# Designing a minibinder for a bacterial galactosyldiacylglycerol synthase

The target is a bacterial galactosyldiacylglycerol synthase, or possibly one domain of it.

Target sequence: MPIHLTDLADGREIGTLTDEQFAFLADRLESEDADDDDYYLNKETLDTFEQQGADPHVVALLRTAMANRAEMDIRWQRVEEDLTAHQA

Starting minibinder: SMRERELLGELKDTVDAIENPEIKEIGEKLHNKLNKEGLYYISNAKMGLMMKVLRYAKENPDKVSDEDKKLAIEIRAVVDRMVAYSKELRAQ

Every structure and outcome here is a computed prediction, untested by experiment.

## Variant 1: Arg3Lys and Ala45Arg

With Arg3Lys and Ala45Arg, the binder is predicted to bind about as strongly as the starting design, which remains the reference, our best design so far. Position 3, in the binder's first helix, makes no lasting target contact with either side chain. In the third helix, Ala45 rests against the target's Glu32, whereas arginine lies against Glu30 and forms a salt bridge with Asp36. Binder Leu49 also loses touch with Glu32, so the new charge pair may simply offset lost packing.

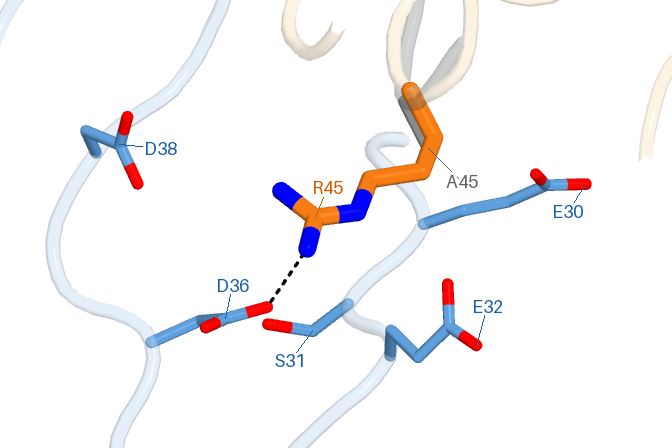
Ala45Arg near the target's Glu30, Glu32 and Asp36, with the old side chain in gray, the new one in orange and target residues in blue. Throughout, dashed lines are the polar contacts of just the one model drawn; a bond that most other predictions lack is treated as absent in the text.

## Variant 2: Ala17Lys and Ala45Arg

Ala17Lys and Ala45Arg versus the reference: equivalent predicted binding. Position 17, also in the first helix, stays out of the interface. This time Arg45 only grazes the target's Ser31, Asp33, Asp36 and Asp38, while binder Lys33 and Leu49 stop packing against Glu32. Arginine suits such an acidic loop in charge, but seems to lack a settled partner. The reference is unchanged.

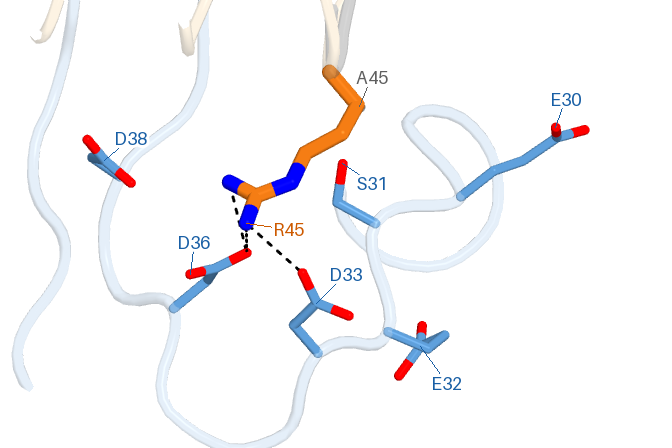
Ala45Arg beside the target's Glu32, Asp33, Asp36 and Asp38.

## Variant 3: Ala45Val and Met47Leu

Honestly, the Ala45Val and Met47Leu mutant looks like a big step backward in predicted binding. Val45 touches the target's Glu30, Ser31 and Glu32, and Leu47 sits against Tyr40 as methionine does. The one loss is the salt bridge from binder Lys29 to the target's Asp33. Branched side chains may fit less comfortably here, but the contacts don't explain so large a drop.

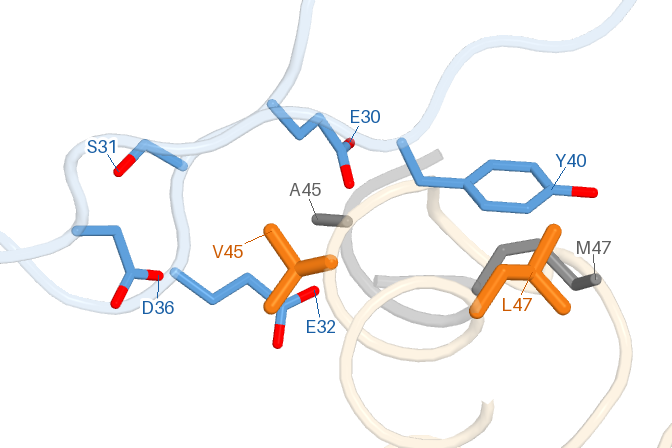
Ala45Val and Met47Leu with the target's Glu30, Ser31, Glu32 and Tyr40.

## Variant 4: Lys33His and Asn44Val

In the Lys33His and Asn44Val variant, the predicted interaction is greatly weakened, and no reliable bound structure emerges. In the reference, Lys33, in the binder's second helix, packs and pairs with the target's Glu32. Binder Asn44 nestles against Leu29 and Tyr40, hydrogen bonding to the Tyr40 backbone and to Thr45. Valine's side chain cannot make those bonds, a plausible cause, although the replacements aren't tested separately.

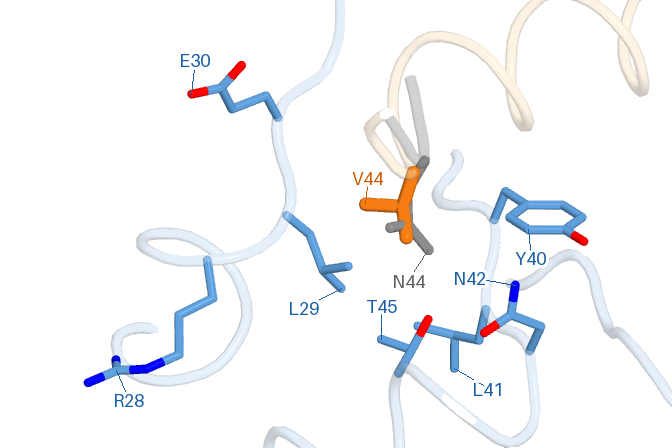
Asn44Val among the target's Leu29, Tyr40 and Thr45.

## Variant 5: Ala45Arg, Lys46His and Met51Arg

With Ala45Arg, Lys46His and Met51Arg, the binder is predicted to bind more strongly. It becomes the reference, and all three replacements carry forward.

Binder Met51 packs against the target's Tyr40 and Asp73 but cannot answer the aspartate's charge. Arginine keeps that packing and adds salt bridges to Glu71 and Asp73, on one of the target's strands. Arg45 pairs with Asp36, while His46 gives up lysine's salt bridge to Glu32 and binder Leu49 leaves that glutamate too. Arg51 is the likeliest source of the gain, since Ala45Arg brings none in earlier variants, but it isn't isolated.

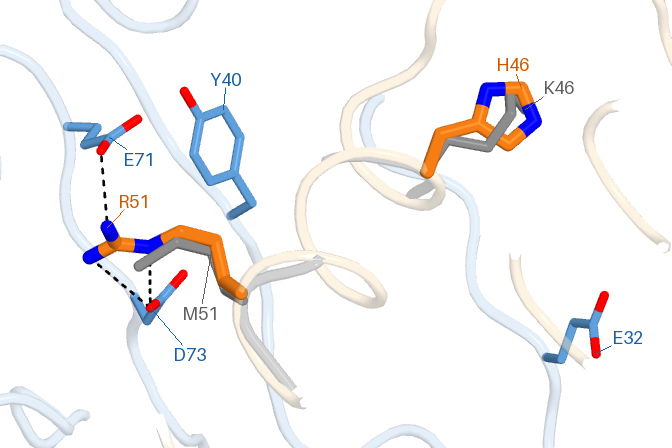
Met51Arg and Lys46His with the target's Glu32, Tyr40, Glu71 and Asp73.

## Variant 6: Glu59Trp and Arg76Ile

Glu59Trp and Arg76Ile versus the reference: far weaker predicted binding, with the binder's placement uncertain. Glu59 only brushes the target's Leu8, so tryptophan adds bulk at the rim of the interface. Arg76, in the binder's fourth helix, forms a salt bridge with the target's Glu71 that isoleucine cannot supply. Either replacement could be responsible.

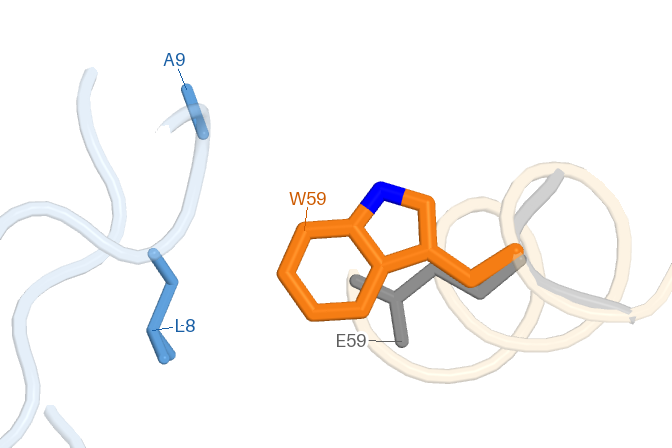
Glu59Trp, laid onto the reference's pose, near the target's Leu8 and Ala9.

## Variant 7: Lys33Glu and Glu59Leu

Honestly, the Lys33Glu and Glu59Leu mutant looks like a step backward in the prediction. Reversing the charge at binder position 33 removes the salt bridge to the target's Glu32 and puts an acid near an acidic loop. Leu59 finds no lasting contact, even with the target's Leu8. The charge reversal seems the likelier cost.

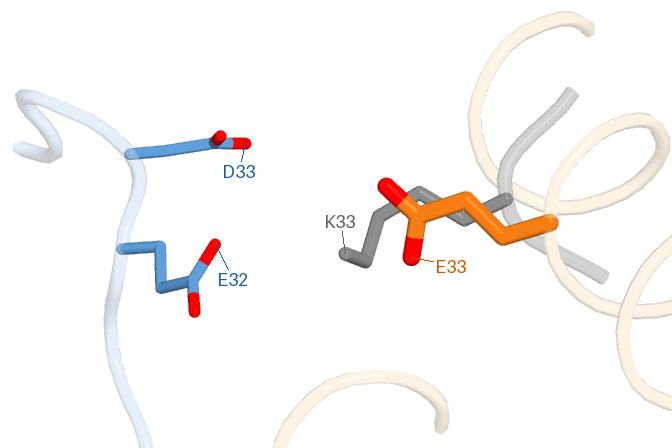
Lys33Glu near the target's Glu32 and Asp33.

## Variant 8: Lys29Leu and Arg51Lys

In the Lys29Leu and Arg51Lys variant, the modelled interaction is weakened. Binder Lys29, which in this reference pairs with the target's Asp35, gives way to a leucine with no stable partner. Lys51 keeps arginine's packing against Tyr40 and its salt bridges to Glu71 and Asp73. The visible loss is therefore at position 29, though lysine may also hold the acids less well than arginine's broad guanidinium group.

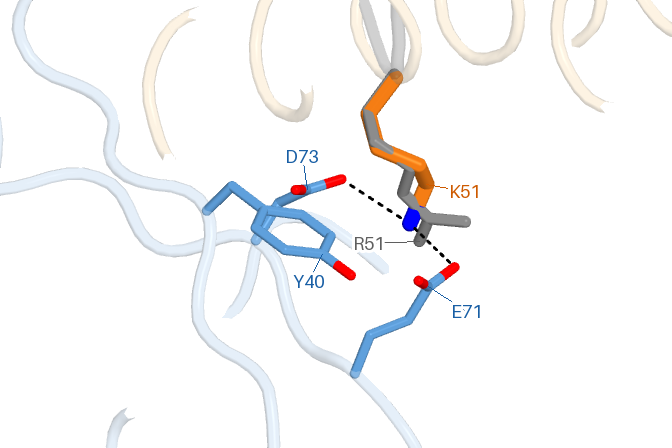
Arg51Lys with the target's Tyr40, Glu71 and Asp73.

## Variant 9: Asn44Leu, Met47Ile and Arg51Tyr

With Asn44Leu, Met47Ile and Arg51Tyr, the binder is predicted to bind far more weakly, and its position is unresolved. All three original residues touch the target's Tyr40. The replacements remain capable of packing, but leucine lacks Asn44's hydrogen-bonding amide and tyrosine lacks Arg51's charge. This patch appears to need polar partners as well as nonpolar surface.

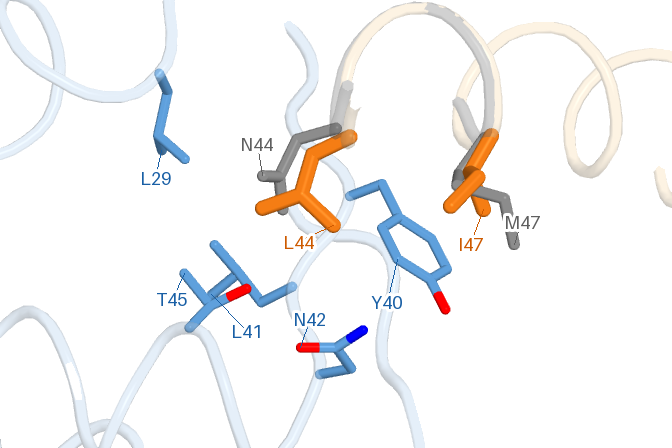
Asn44Leu and Met47Ile, laid onto the reference's pose, by the target's Leu29, Tyr40 and Thr45.

## Variant 10: Lys33Glu and Met47Gln

Lys33Glu and Met47Gln versus the reference: weaker in the prediction. Glu33 again loses the pairing with the target's Glu32. Gln47, similar in reach to methionine, still lies against Tyr40, and a salt bridge appears between binder Lys87 and the target's Glu44 without making up the difference. Both variants carrying Glu33 fall behind, which suggests that negative charge is unwelcome there.

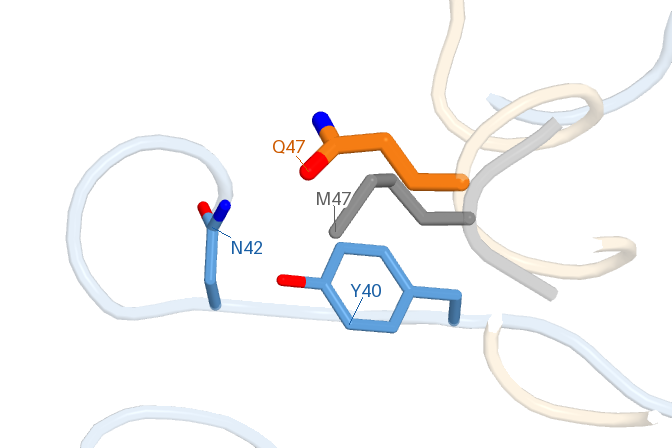
Met47Gln beside the target's Tyr40 and Asn42.

## Variant 11: Arg51Ser, Lys52Asn and Arg55Lys

Honestly, the Arg51Ser, Lys52Asn and Arg55Lys mutant looks like a major setback in predicted binding, with no trustworthy complex. These positions form a basic cluster on the binder's third helix. In the reference, Arg51 pairs with the target's Glu71 and Asp73, Lys52 with Asp38, and Arg55 with Asp38 and Asp73 while leaning on Leu8. Only position 55 stays positive, probably too little for so acidic a surface.

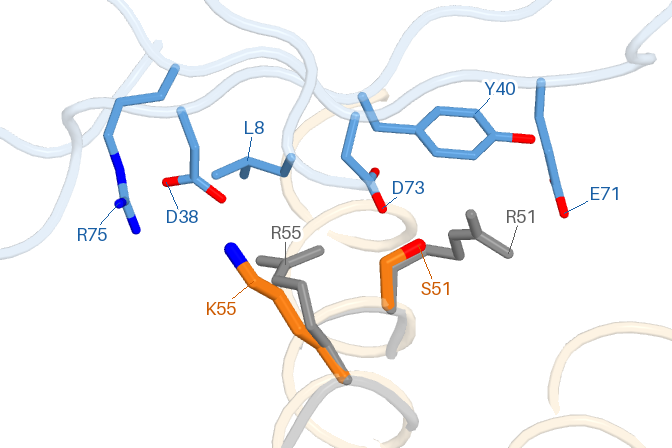
Arg51Ser and Arg55Lys, laid onto the reference's pose, with the target's Leu8, Asp38, Glu71 and Asp73.

## Variant 12: Arg51Asn and Arg55Asn

In the Arg51Asn and Arg55Asn variant, the predicted interaction is severely weakened, and the binder has no clear place on the target. Asparagine can hydrogen bond, but it is short and neutral. Both arginines reach the target's Asp73, so replacing them together removes its charged partners. Polarity alone seems a poor substitute for length and charge.

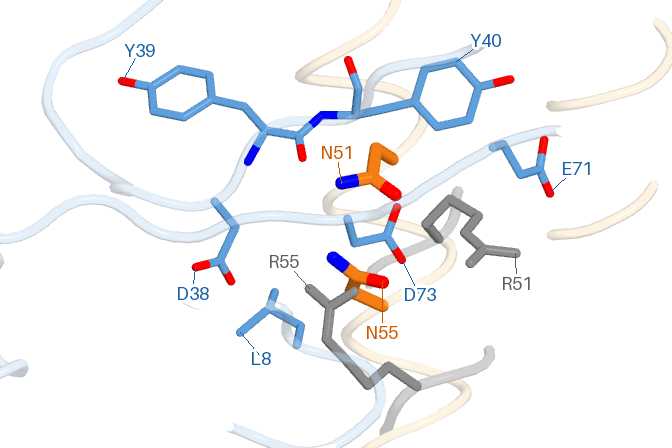
Arg51Asn and Arg55Asn with the target's Asp38, Tyr40, Glu71 and Asp73.

## Variant 13: Lys33Leu, Arg51Lys and Arg76Ile

With Lys33Leu, Arg51Lys and Arg76Ile, the binder is expected to bind much more weakly, and no dependable arrangement is found. Leu33 cannot form a salt bridge with the target's Glu32, nor Ile76 with Glu71. Lys51 can keep its contacts, as variant 8 shows. Suspicion falls on Arg76Ile, shared with variant 6, though it is never tried alone.

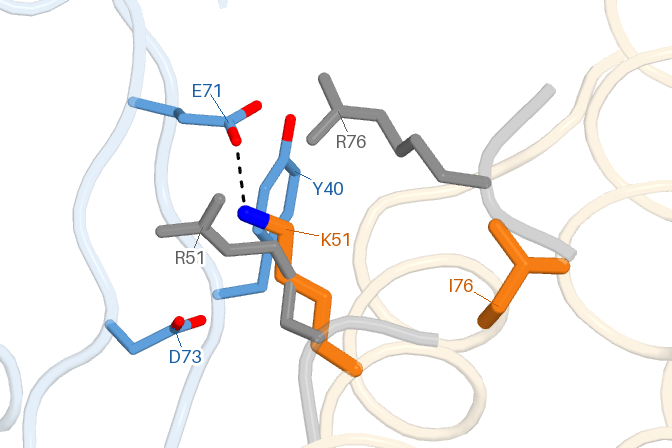
Arg51Lys and Arg76Ile near the target's Tyr40, Glu71 and Asp73.

## Variant 14: Lys29Leu and Arg55Tyr

Lys29Leu and Arg55Tyr versus the reference: much weaker predicted binding, without a convincing complex. Leu29 cannot pair with the target's Asp35. Tyr55 could in principle cover Leu8, but offers no charge to Asp38 or Asp73. Variant 8 also carries Lys29Leu and still docks, so losing Arg55 probably adds to the damage.

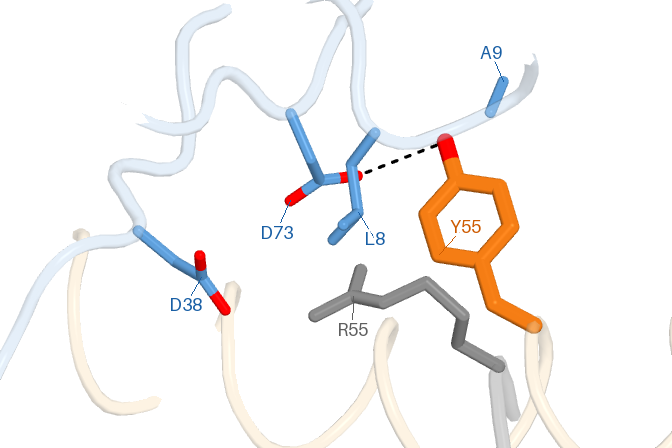
Arg55Tyr among the target's Leu8, Asp38 and Asp73.

## Variant 15: Lys33Val and Arg51Gln

Honestly, the Lys33Val and Arg51Gln mutant looks like a large step down in modelled binding. Val33 only skims the target's Glu32. Gln51 still packs against Tyr40 and Asp73 and hydrogen bonds to Glu71, but the salt bridges are gone. The binder shifts, and its Arg45 comes to rest on Glu32. Similar contacts without the charges appear insufficient, although either position could contribute.

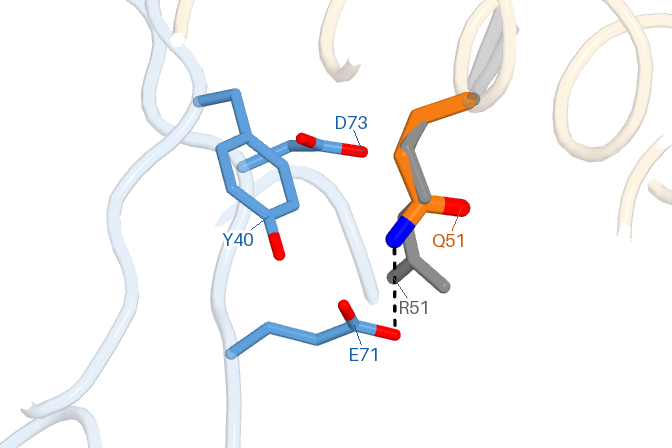
Arg51Gln with the target's Tyr40, Glu71 and Asp73.

## Variant 16: Lys52Tyr and Glu59Met

In the Lys52Tyr and Glu59Met variant, the computed interaction is sharply weakened, leaving the binding mode uncertain. Tyr52 puts a bulky neutral ring where lysine pairs with the target's Asp38. Since binder Glu59 has only a glancing contact with Leu8, the lost lysine is the more natural explanation.

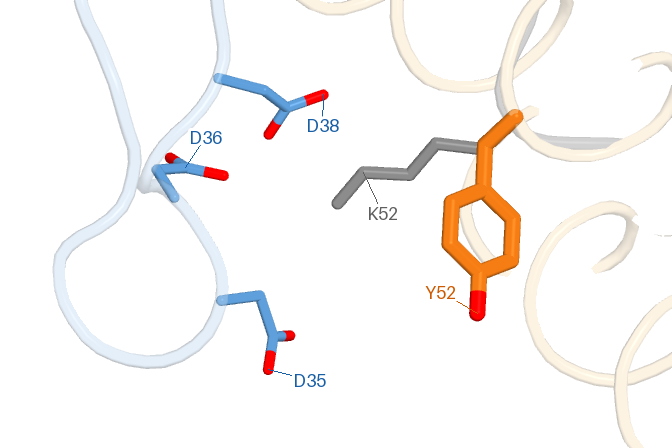
Lys52Tyr, laid onto the reference's pose, near the target's Asp35, Asp36 and Asp38.

## Variant 17: Lys29Leu, Arg51Met and Lys52Ala

With Lys29Leu, Arg51Met and Lys52Ala, the binder is predicted to bind far more weakly and has no well-defined position. The replacements remove charges that meet the target's Asp35, Glu71, Asp73 and Asp38. The starting design docks with Met51, so methionine alone is unlikely to explain this. The combined loss of positive charge is a better candidate.

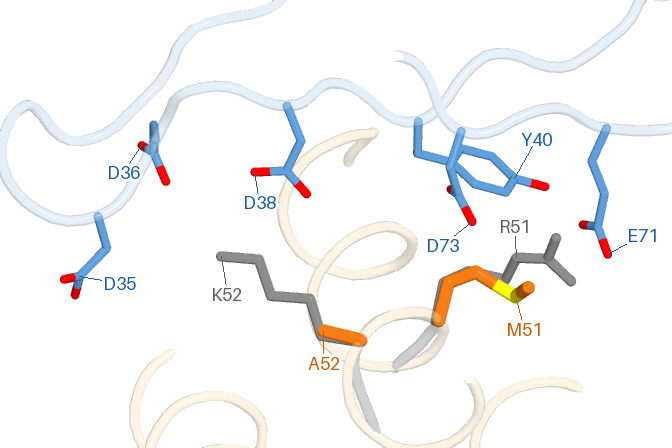
Arg51Met and Lys52Ala, laid onto the reference's pose, with the target's Asp38, Tyr40, Glu71 and Asp73.

## Variant 18: Lys33His and Arg45Met

Lys33His and Arg45Met versus the reference: stronger predicted binding, and both replacements are kept. His33 trades lysine's salt bridge for a hydrogen bond and packing against the target's Glu32. Met45 gives up arginine's pairing with Asp36 and also packs against Glu32, as binder Leu49 now does again. A snug fit around this glutamate may be worth more than the charges given up, though neither replacement can claim the credit alone. His33's presence here also points to Asn44Val as the problem in variant 4.

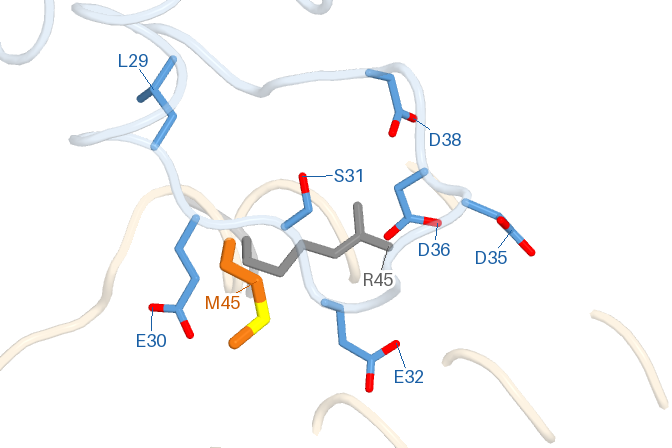
Arg45Met beside the target's loop, including Glu30, Glu32 and Asp36.

## What this target wants

Variant 18 is the best design overall, with a confidently modelled interface and far better predicted binding than the start. It differs from the start by Lys33His, Ala45Met, Lys46His and Met51Arg.

Final sequence: SMRERELLGELKDTVDAIENPEIKEIGEKLHNHLNKEGLYYISNMHMGLMRKVLRYAKENPDKVSDEDKKLAIEIRAVVDRMVAYSKELRAQ

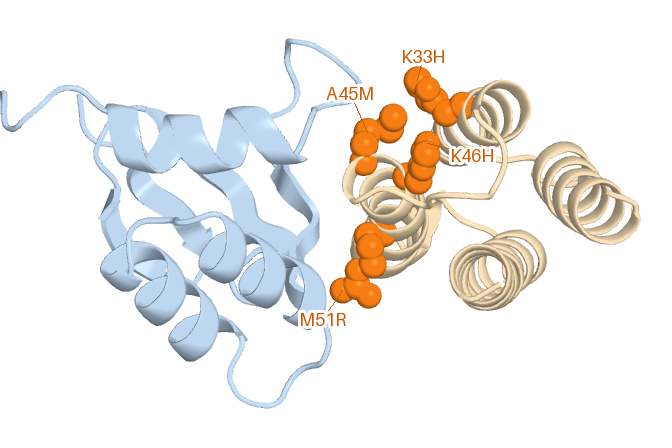
The final complex, with the target in pale blue, the binder in pale orange and side chains that differ from the start as orange spheres.

The predictions favor long, positive side chains facing the target's acidic strands and loop. Binder Arg51 pairs with Glu71 and Asp73, Lys52 with Asp36 and Asp38, Arg55 with Asp38 and Asp73, and Arg76 with Glu71. The arginines at 51 and 55 also pack against Tyr40 and Leu8, respectively.

Around the target's Tyr40, they favor keeping binder Asn44, whose small amide bonds to the Tyr40 backbone and Thr45, alongside a flexible packing residue such as Met47. Around the target's Glu32, they favor a mixture: binder Lys29 supplies the salt bridge, His33 a hydrogen bond and packing, and Met45 and Leu49 nonpolar contact.

The predictions argue against an acid at binder position 33, hydrophobic replacements for Asn44, and neutral residues at 29, 51, 52, 55 or 76. No variant with a hydrophobic residue at 59 improves, either. Because every variant combines replacements, these preferences are best read as patterns across the designs.